Side-chain replacements in a nanobody against an Acidiphilium VRR-NUC protein

Target, a VRR-NUC domain-containing protein from Acidiphilium sp.: MGAKSPGVTRPKGKPKRVARPAVAPEADVLAETMLALSRIGALVMRNNSGALRDAQGRLVRFGMKGSADIIACYQGRFVAVECKQQGKRPSPDQVRYAVAVRNAEGIYVVVRSKEDAEYLASYLVATRPSLL

Starting nanobody, numbered sequentially along the chain: QVQLVESGGGLVQTGDSLRLSCAASGRTFGLPYMGWFRQAPGKERELVAAINTVDGKTYYADFAKGRFTISRDNAKNMLYLRMSSLKPEDTAVYYCAASSEFSFSDDPERYDYWGQGTQVTVSS

The predicted pose of the binder on its target:
């Protein structure tokens, strides 16, 4: 629908750096999400995956392809959280991972901001199963 | 495994009203947005309406505003689309969908679960 608004322009007569862009880096979203989940009592683990080249230029992979940035356990529920920049789409590997999590009856979710992360934490508390 | 099953489609006349229903079953937690999409022949799937499953905030495509109402019955795990003042241009397959995205989106690629669809045909 609407186009993304341009960044905030600086007020006249002040230093040119007045306001920051609204878009948070994925690393900030990841940190905020880990904090939000920890506050509700989830066991939270950063999940690293990727590929690097070694000294001989060979591609070395680590972690599970497409796996989520955060793995958490909350009241017996496996929760995989992917942190994405606004506008970025899941890769085909991430889609396959998400399907695998759901087939195992886990929860796969996507967050893109601190506000999303806080909503996720509140959502998990509000929707926790009554297992007793 | 979340399952979404639409019902309520059919053949109606211009100006009629119709209510679509979507029964959601299975583990629905982790799906903060649900919505209705439609796809007419030769066109891309497009958002009709969406709802936040916790706070009830609604979102509508421009063509739906004033004519269509999305609602949800949390106790029955049902999603509804009431369509009024139907036009031949509303003829399409209507799909129920749910998303694991914690922000609203009108992009079908951000929705993870889909029903099989229900045909709505509006005759002149």
């Amino acid at each position: 629908m609407g186009a993304k608004s341009p960044g905030v322009t600086r007020p006249k007569g002040k230093p040119k750096r007045v306001a920051r862009p609204a878009v948070a880096p994925e690393a900030d979203v990841l940190a905020e999400t880990m904090l939000a989940l920890s506050r509700i009592g989830a066991l939270v683990m950063r999940n690293n995956s990727g590929a690097l080249r070694d000294a001989q230029g060979r591609l070395v992979r680590f972690g599970m392809k497409g796996s989520a940035d955060i793995i958490a356990c909350y009241q017996g529920r496996f929760v995989a959280v992917e942190c994405k920049q606004q506008g970025k789409r899941p890769s085909p590997d991430q889609v396959r991972y998400a399907v695998a999590v759901r087939n195992a009856e886990g929860i796969y979710v996507v967050v893109r901001s601190k506000e999303d992360a806080e909503y996720l934490a509140s959502y998990l508390v509000a929707t926790r199963p009554s297992l007793l | 495994q979340v399952q979404l099953v639409e019902s309520g489609g059919g053949l109606v006349q211009t100006g009629d009203s119709l209510r679509l229903s979507c029964a959601a079953s299975g583990r629905t937690f982790g799906l903060p947005y649900m919505g209705w999409f439609r796809q007419a022949p030769g066109k891309e799937r497009e958002l009709v309406a969406a709802i936040n499953t916790v706070d009830g905030k609604t979102y509508y495509a421009d063509f739906a505003k004033g004519r269509f109402t999305i609602s949800r019955d949390n106790a029955k795990n049902m999603l509804y689309l009431r369509m009024s003042s139907l036009k031949p241009e509303d003829t399409a397959v209507y799909y129920c969908a749910a998303s694991s995205e914690f922000s609203f989106s009108d992009d079908p690629e951000r929705y993870d679960y889909w029903g099989q669809g229900t045909q709505v045909t509006v005759s002149s």

All structures and effects on binding described here were computed, not measured.

1. Scoring of Ser100 to Trp, Phe102 to Trp and Asp107 to Gln, all in CDR3, placed predicted binding far below that of the starting design. Originally, binder residues 100 and 102 formed backbone hydrogen bonds with target Val110, whereas Asp107 had no stable contact. The variant could not be positioned reliably, perhaps because the tryptophans crowded this backbone pairing.

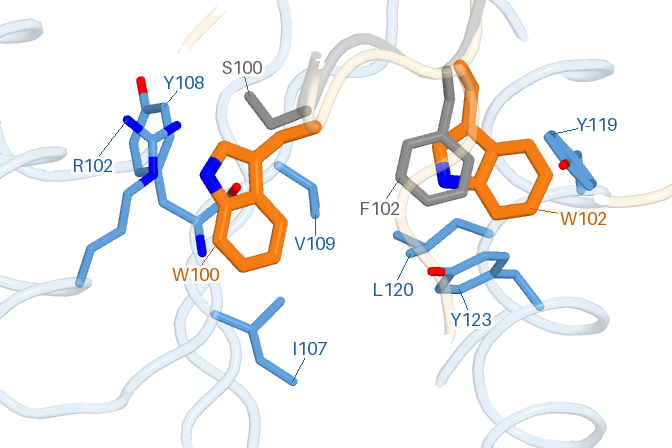
Phe102 to Trp and Ser100 to Trp, laid onto the earlier pose near target Arg102, Val109 and Tyr123, with old side chains gray, new ones orange and target residues blue. Only one of the repeated predictions is pictured each time, with dashes for its possible hydrogen bonds; some don't hold up in repeat predictions, and the text doesn't count them.

2. Pro32 to Ser, in CDR1: predicted binding deteriorated sharply. The proline had rested against Tyr119 and Tyr123 on a target helix, and without it the binding mode became uncertain. Its rigid, nonpolar ring probably both shaped the loop and suited these aromatic partners.

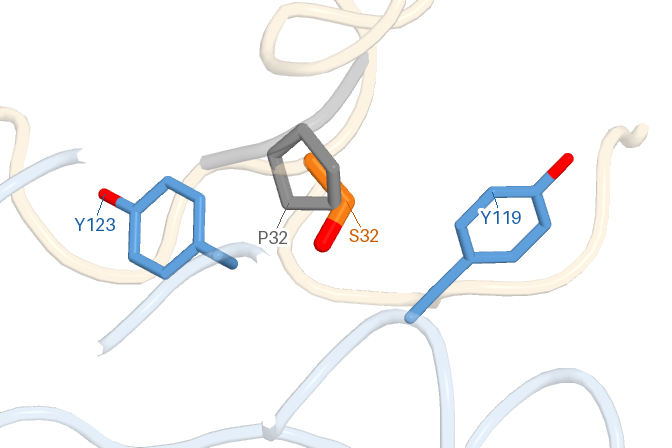
Pro32 to Ser, with target Tyr119 and Tyr123.

3. With Phe102 changed to Met and Arg110 to Tyr, the nanobody was predicted to bind far better. Methionine kept phenylalanine's contacts with target Val109, Asp116, Tyr119, Leu120 and Tyr123 and also reached Val111, suggesting that a flexible chain fitted this largely hydrophobic site. Binder Tyr110 packed against target Arg112, where the arginine had brought like charges together. Either could explain the gain, and both were carried forward.

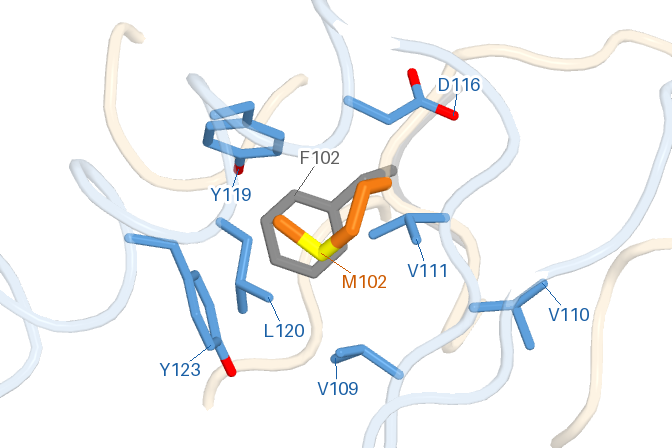
Phe102 to Met among target Val109, Val111, Tyr119, Leu120 and Tyr123.

4. Scoring of Ser103 to Asn, in CDR3, put predicted binding far below the best design so far. The serine had hydrogen-bonded to target Asp116, whereas asparagine only grazed that residue and target Gln86. The larger amide apparently could not reproduce the geometry of the short hydroxyl.

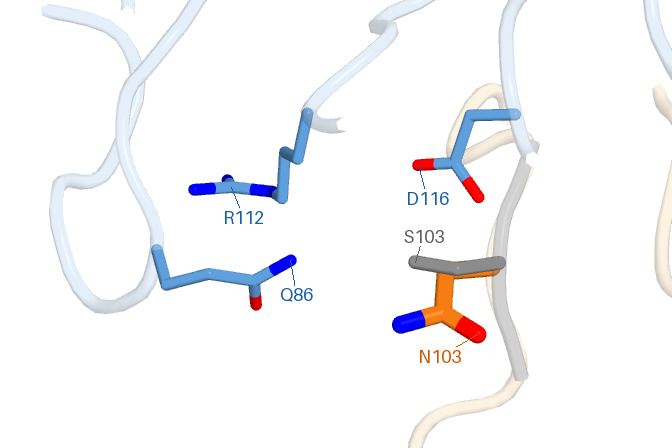
Ser103 to Asn near target Gln86, Arg112 and Asp116.

5. Pro32 to Phe, Glu101 to Ile and Met102 to Val: computed binding fell steeply. No dependable pose emerged. The replacements removed the proline beside the target tyrosines, the glutamate's salt bridge to target Arg112 and the long reach of the methionine, so several explanations were plausible.

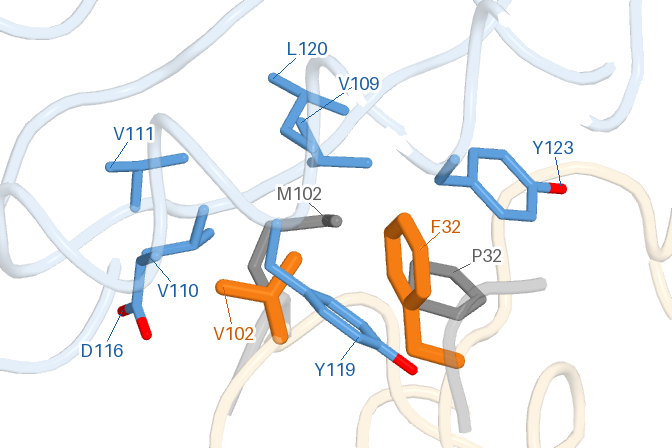
Met102 to Val and Pro32 to Phe, with target Val109, Tyr119, Leu120 and Tyr123.

6. When Leu31 became Ile, Ser100 became Thr and Tyr110 became His, the nanobody was expected to bind about equally well. Binder Thr100 kept the serine's hydrogen bonds to target Arg102 and Val110 but lost contact with Tyr108. Ile31 gained a backbone hydrogen bond to target Tyr123, while His110 only brushed target Arg112. Small gains and losses may have cancelled, and none of the replacements was kept.

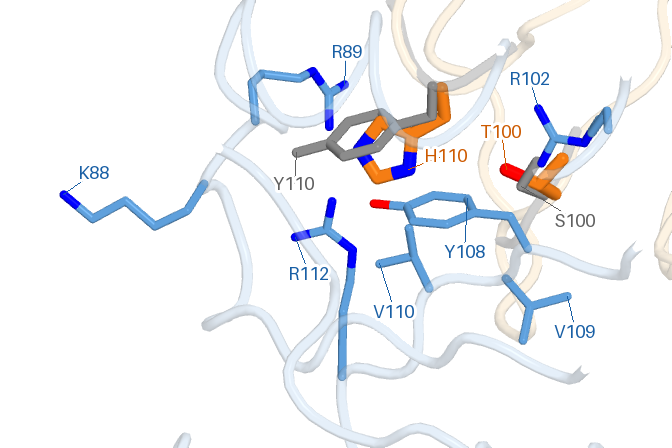
Ser100 to Thr and Tyr110 to His, with target Arg102, Tyr108, Val110 and Arg112.

7. Scoring of Ser100 to Tyr, Glu101 to Asp and Tyr113 to Glu placed predicted binding above the best design so far. In a shifted pose, binder Tyr100 packed against target Arg102 instead of hydrogen-bonding to it, and preserved the backbone pairing. Asp101 kept the salt bridge to target Arg112 and added packing there, despite lying near the target's acidic Asp116. Binder residue 113 lost contact with target Arg102, as did binder Arg27 with target Glu105. The replacements were adopted together, their separate contributions unresolved.

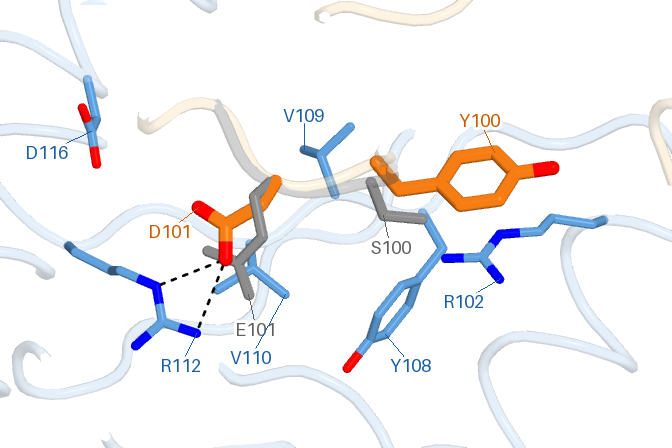
Ser100 to Tyr and Glu101 to Asp, with target Arg102, Val110, Arg112 and Asp116.

8. Gly56 to Glu, in CDR2: predicted binding held roughly steady. Neither residue had a lasting contact with the target. The pose moved, and the hydrogen bond to target Tyr119 passed from binder Asn52 to the backbone of Thr53, with little net effect. Glycine was retained.

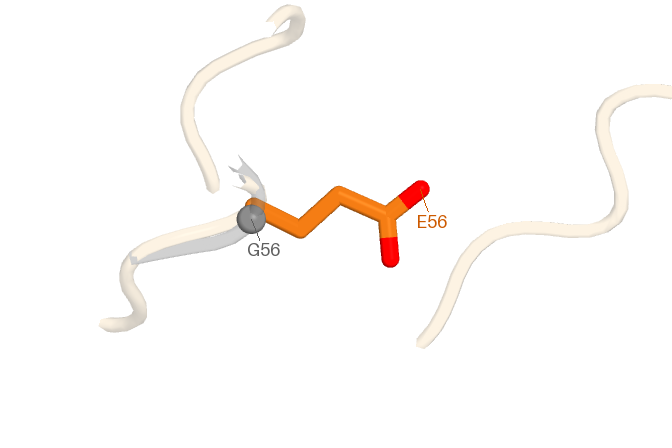
Gly56 to Glu, with the old binder laid onto the new pose and no target residue close enough to draw.

9. With Asp112 changed to Asn in CDR3, the nanobody was predicted to bind better, and this became the best design so far. The aspartate had formed a salt bridge with target Arg102 in the starting design, but by now neither it nor asparagine made steady contact. Elsewhere, binder Leu31 gained packing against target Arg102, binder Arg27 approached that like charge, and binder Ser103 hydrogen-bonded to target Gln86. The benefit was presumably indirect.

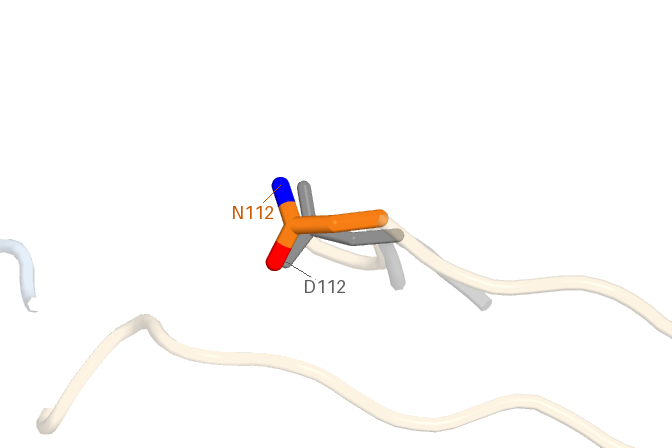
Asp112 to Asn, with no target residue close enough to draw.

10. Scoring of Pro32 to Leu, Thr53 to Val and Tyr100 to Leu left predicted binding far below the best design so far. Binder Tyr100 had by then spread across target Ala98, Arg102, Tyr108, Val109 and Val110, whereas leucine packed only against Arg102 and Tyr108. Leu32 lost the proline's hold on target Tyr119, Val53 lost the threonine's marginal contacts, and the pose shifted. Reduced packing at both helices was a likely cause.

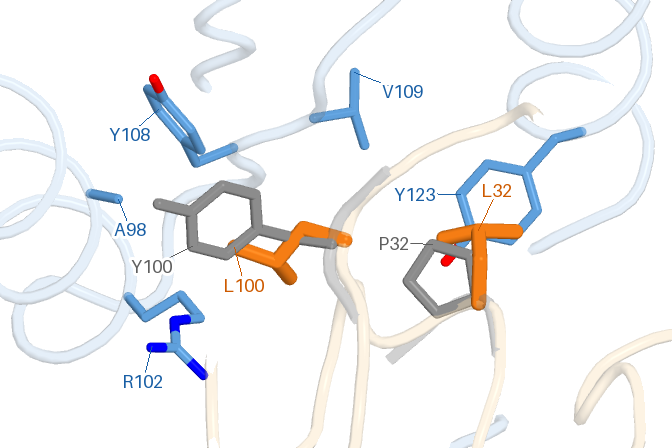
Tyr100 to Leu and Pro32 to Leu near target Arg102, Tyr108 and Tyr123, with the old binder laid onto the new pose.

11. Pro32 to Val, Ser103 to Lys and Tyr110 to Glu: modelled binding worsened greatly. Binder Ser103 and Tyr110 had both hydrogen-bonded to target Gln86, and the tyrosine also to the backbone of Gly87. The variant had no trustworthy pose. Charged side chains may have suited this loop poorly, although losing the proline had been enough to cause such a result in trial 2.

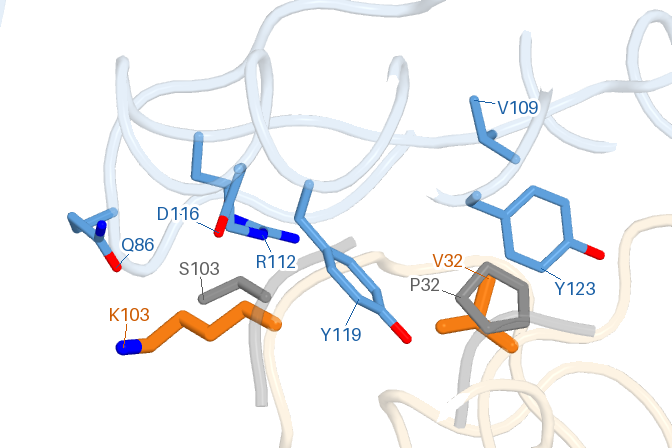
Ser103 to Lys and Pro32 to Val, with target Gln86, Asp116, Tyr119 and Tyr123.

12. When Asn52 became Gly and Asp101 became Leu, the nanobody was expected to bind far worse. Glycine gave up the asparagine's hydrogen bond and packing with target Tyr119, from which binder Pro32 also withdrew. Leucine still packed against target Val110 and Arg112 but could form no salt bridge. Nonpolar contact apparently did not make up for the lost polar interactions.

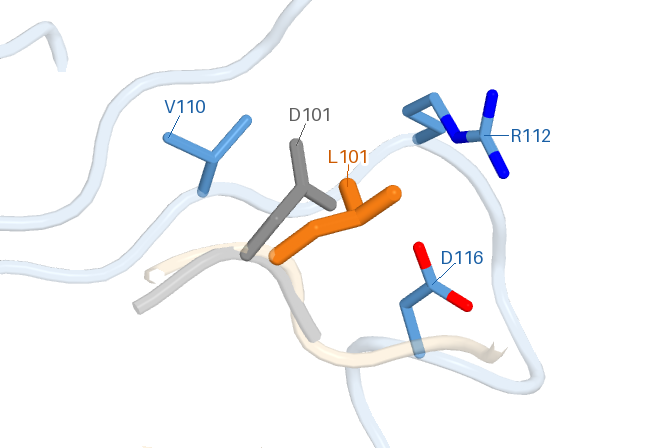
Asp101 to Leu beside target Val110, Arg112 and Asp116.

13. Scoring of Thr53 to Lys, Ser103 to Asn and Tyr110 to Arg put predicted binding far below the best design so far. Lys53 had no stable partner, and binder Asn103 exchanged the hydrogen bond to target Gln86 for packing against Asp116. Binder Arg110 lost the tyrosine's hydrogen bonds and again faced target Arg112, in a shifted pose. Repulsion probably contributed, but the asparagine had already been unfavorable alone.

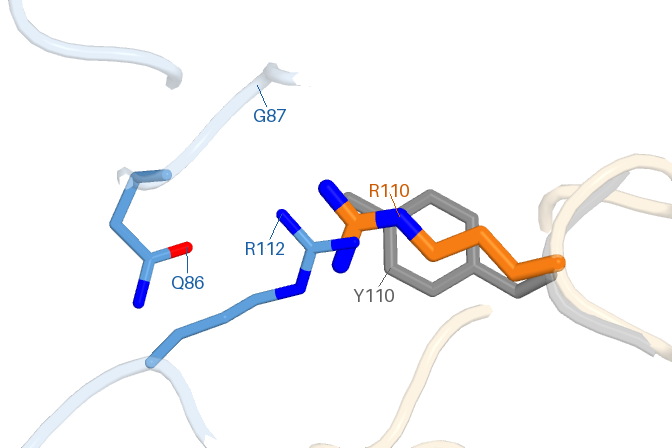
Tyr110 to Arg near target Gln86, Gly87 and Arg112, with the old binder laid onto the new pose.

14. Arg27 to Leu and Gly30 to Tyr, both in CDR1: predicted binding dropped markedly. Despite their like charges, binder Arg27 had packed against target Arg102 and hydrogen-bonded to its backbone, whereas leucine made no stable contact. Tyr30 added packing against target Tyr123 and Thr127, but the pose shifted and binder Ser103 and Tyr110 both released target Gln86. The local gain seemed to be outweighed by these losses.

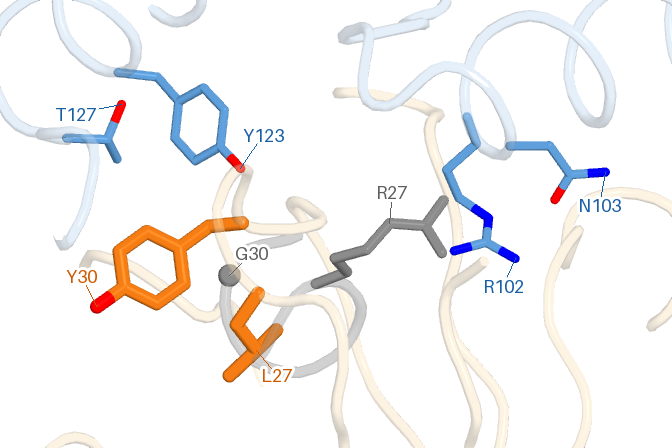
Gly30 to Tyr and Arg27 to Leu, with target Arg102, Tyr123 and Thr127.

15. With Leu31 changed to Ile, Ser103 to Glu and Tyr110 to Phe, the nanobody was predicted to bind far worse. Binder Glu103 gained salt bridges to target Arg17 and Arg112 but lay near the like charge of Asp116. Phe110, lacking a hydroxyl, lost the hydrogen bonds to target Gln86 and Gly87 and packed against Arg89. Ile31 left target Arg102 for Tyr123, and the pose shifted. The new salt bridges apparently did not repay the disruption.

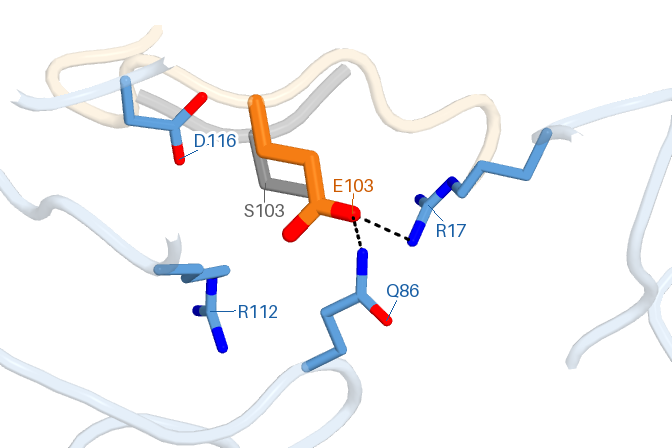
Ser103 to Glu among target Arg17, Gln86, Arg112 and Asp116, with the old binder laid onto the new pose.

The best design overall came from trial 9 and was predicted to bind far better than the starting nanobody, with a confidently modelled interface. It carried Tyr100, Asp101, Met102, Tyr110, Asn112 and Glu113, the last now forming a salt bridge with target Arg102.

Final nanobody: QVQLVESGGGLVQTGDSLRLSCAASGRTFGLPYMGWFRQAPGKERELVAAINTVDGKTYYADFAKGRFTISRDNAKNMLYLRMSSLKPEDTAVYYCAASYDMSFSDDPEYYNEWGQGTQVTVSS

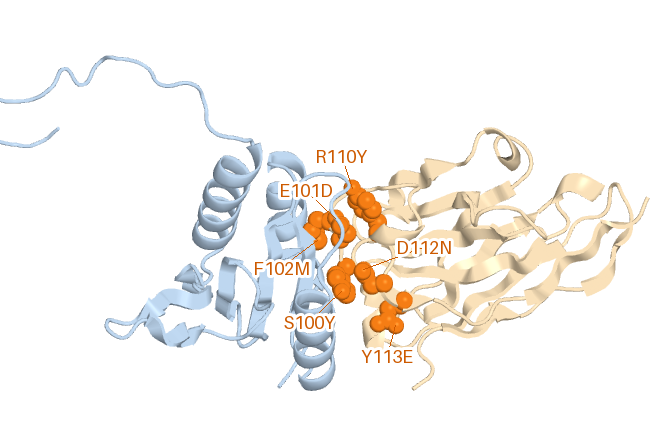
The final complex, with the target pale blue, the binder pale orange and side chains that differ from the start as orange spheres.

The predictions favored a CDR3 whose backbone paired with target Val110 through binder positions 100 and 102. The preferred side chains were tyrosine at 100 against target Arg102, an acidic residue at 101 facing target Arg112, and flexible, hydrophobic methionine at 102 between the target's strand and helix. Beside them, a small hydroxyl at binder 103 and tyrosine at 110 engaged target Gln86, although histidine at 110 was tolerated in one combination. Binder Pro32 and Asn52 held target Tyr119, Arg27 lay against target Arg102, and neutral asparagine was preferred to aspartate at binder 112.

The clearest changes to avoid were replacing binder Pro32 or enlarging Ser103, each unfavorable in a single replacement and in every combination tried. Evidence against tryptophan at binder 100 and 102, a charge at 110 or a nonpolar residue at 101 came only from combined replacements and was less certain.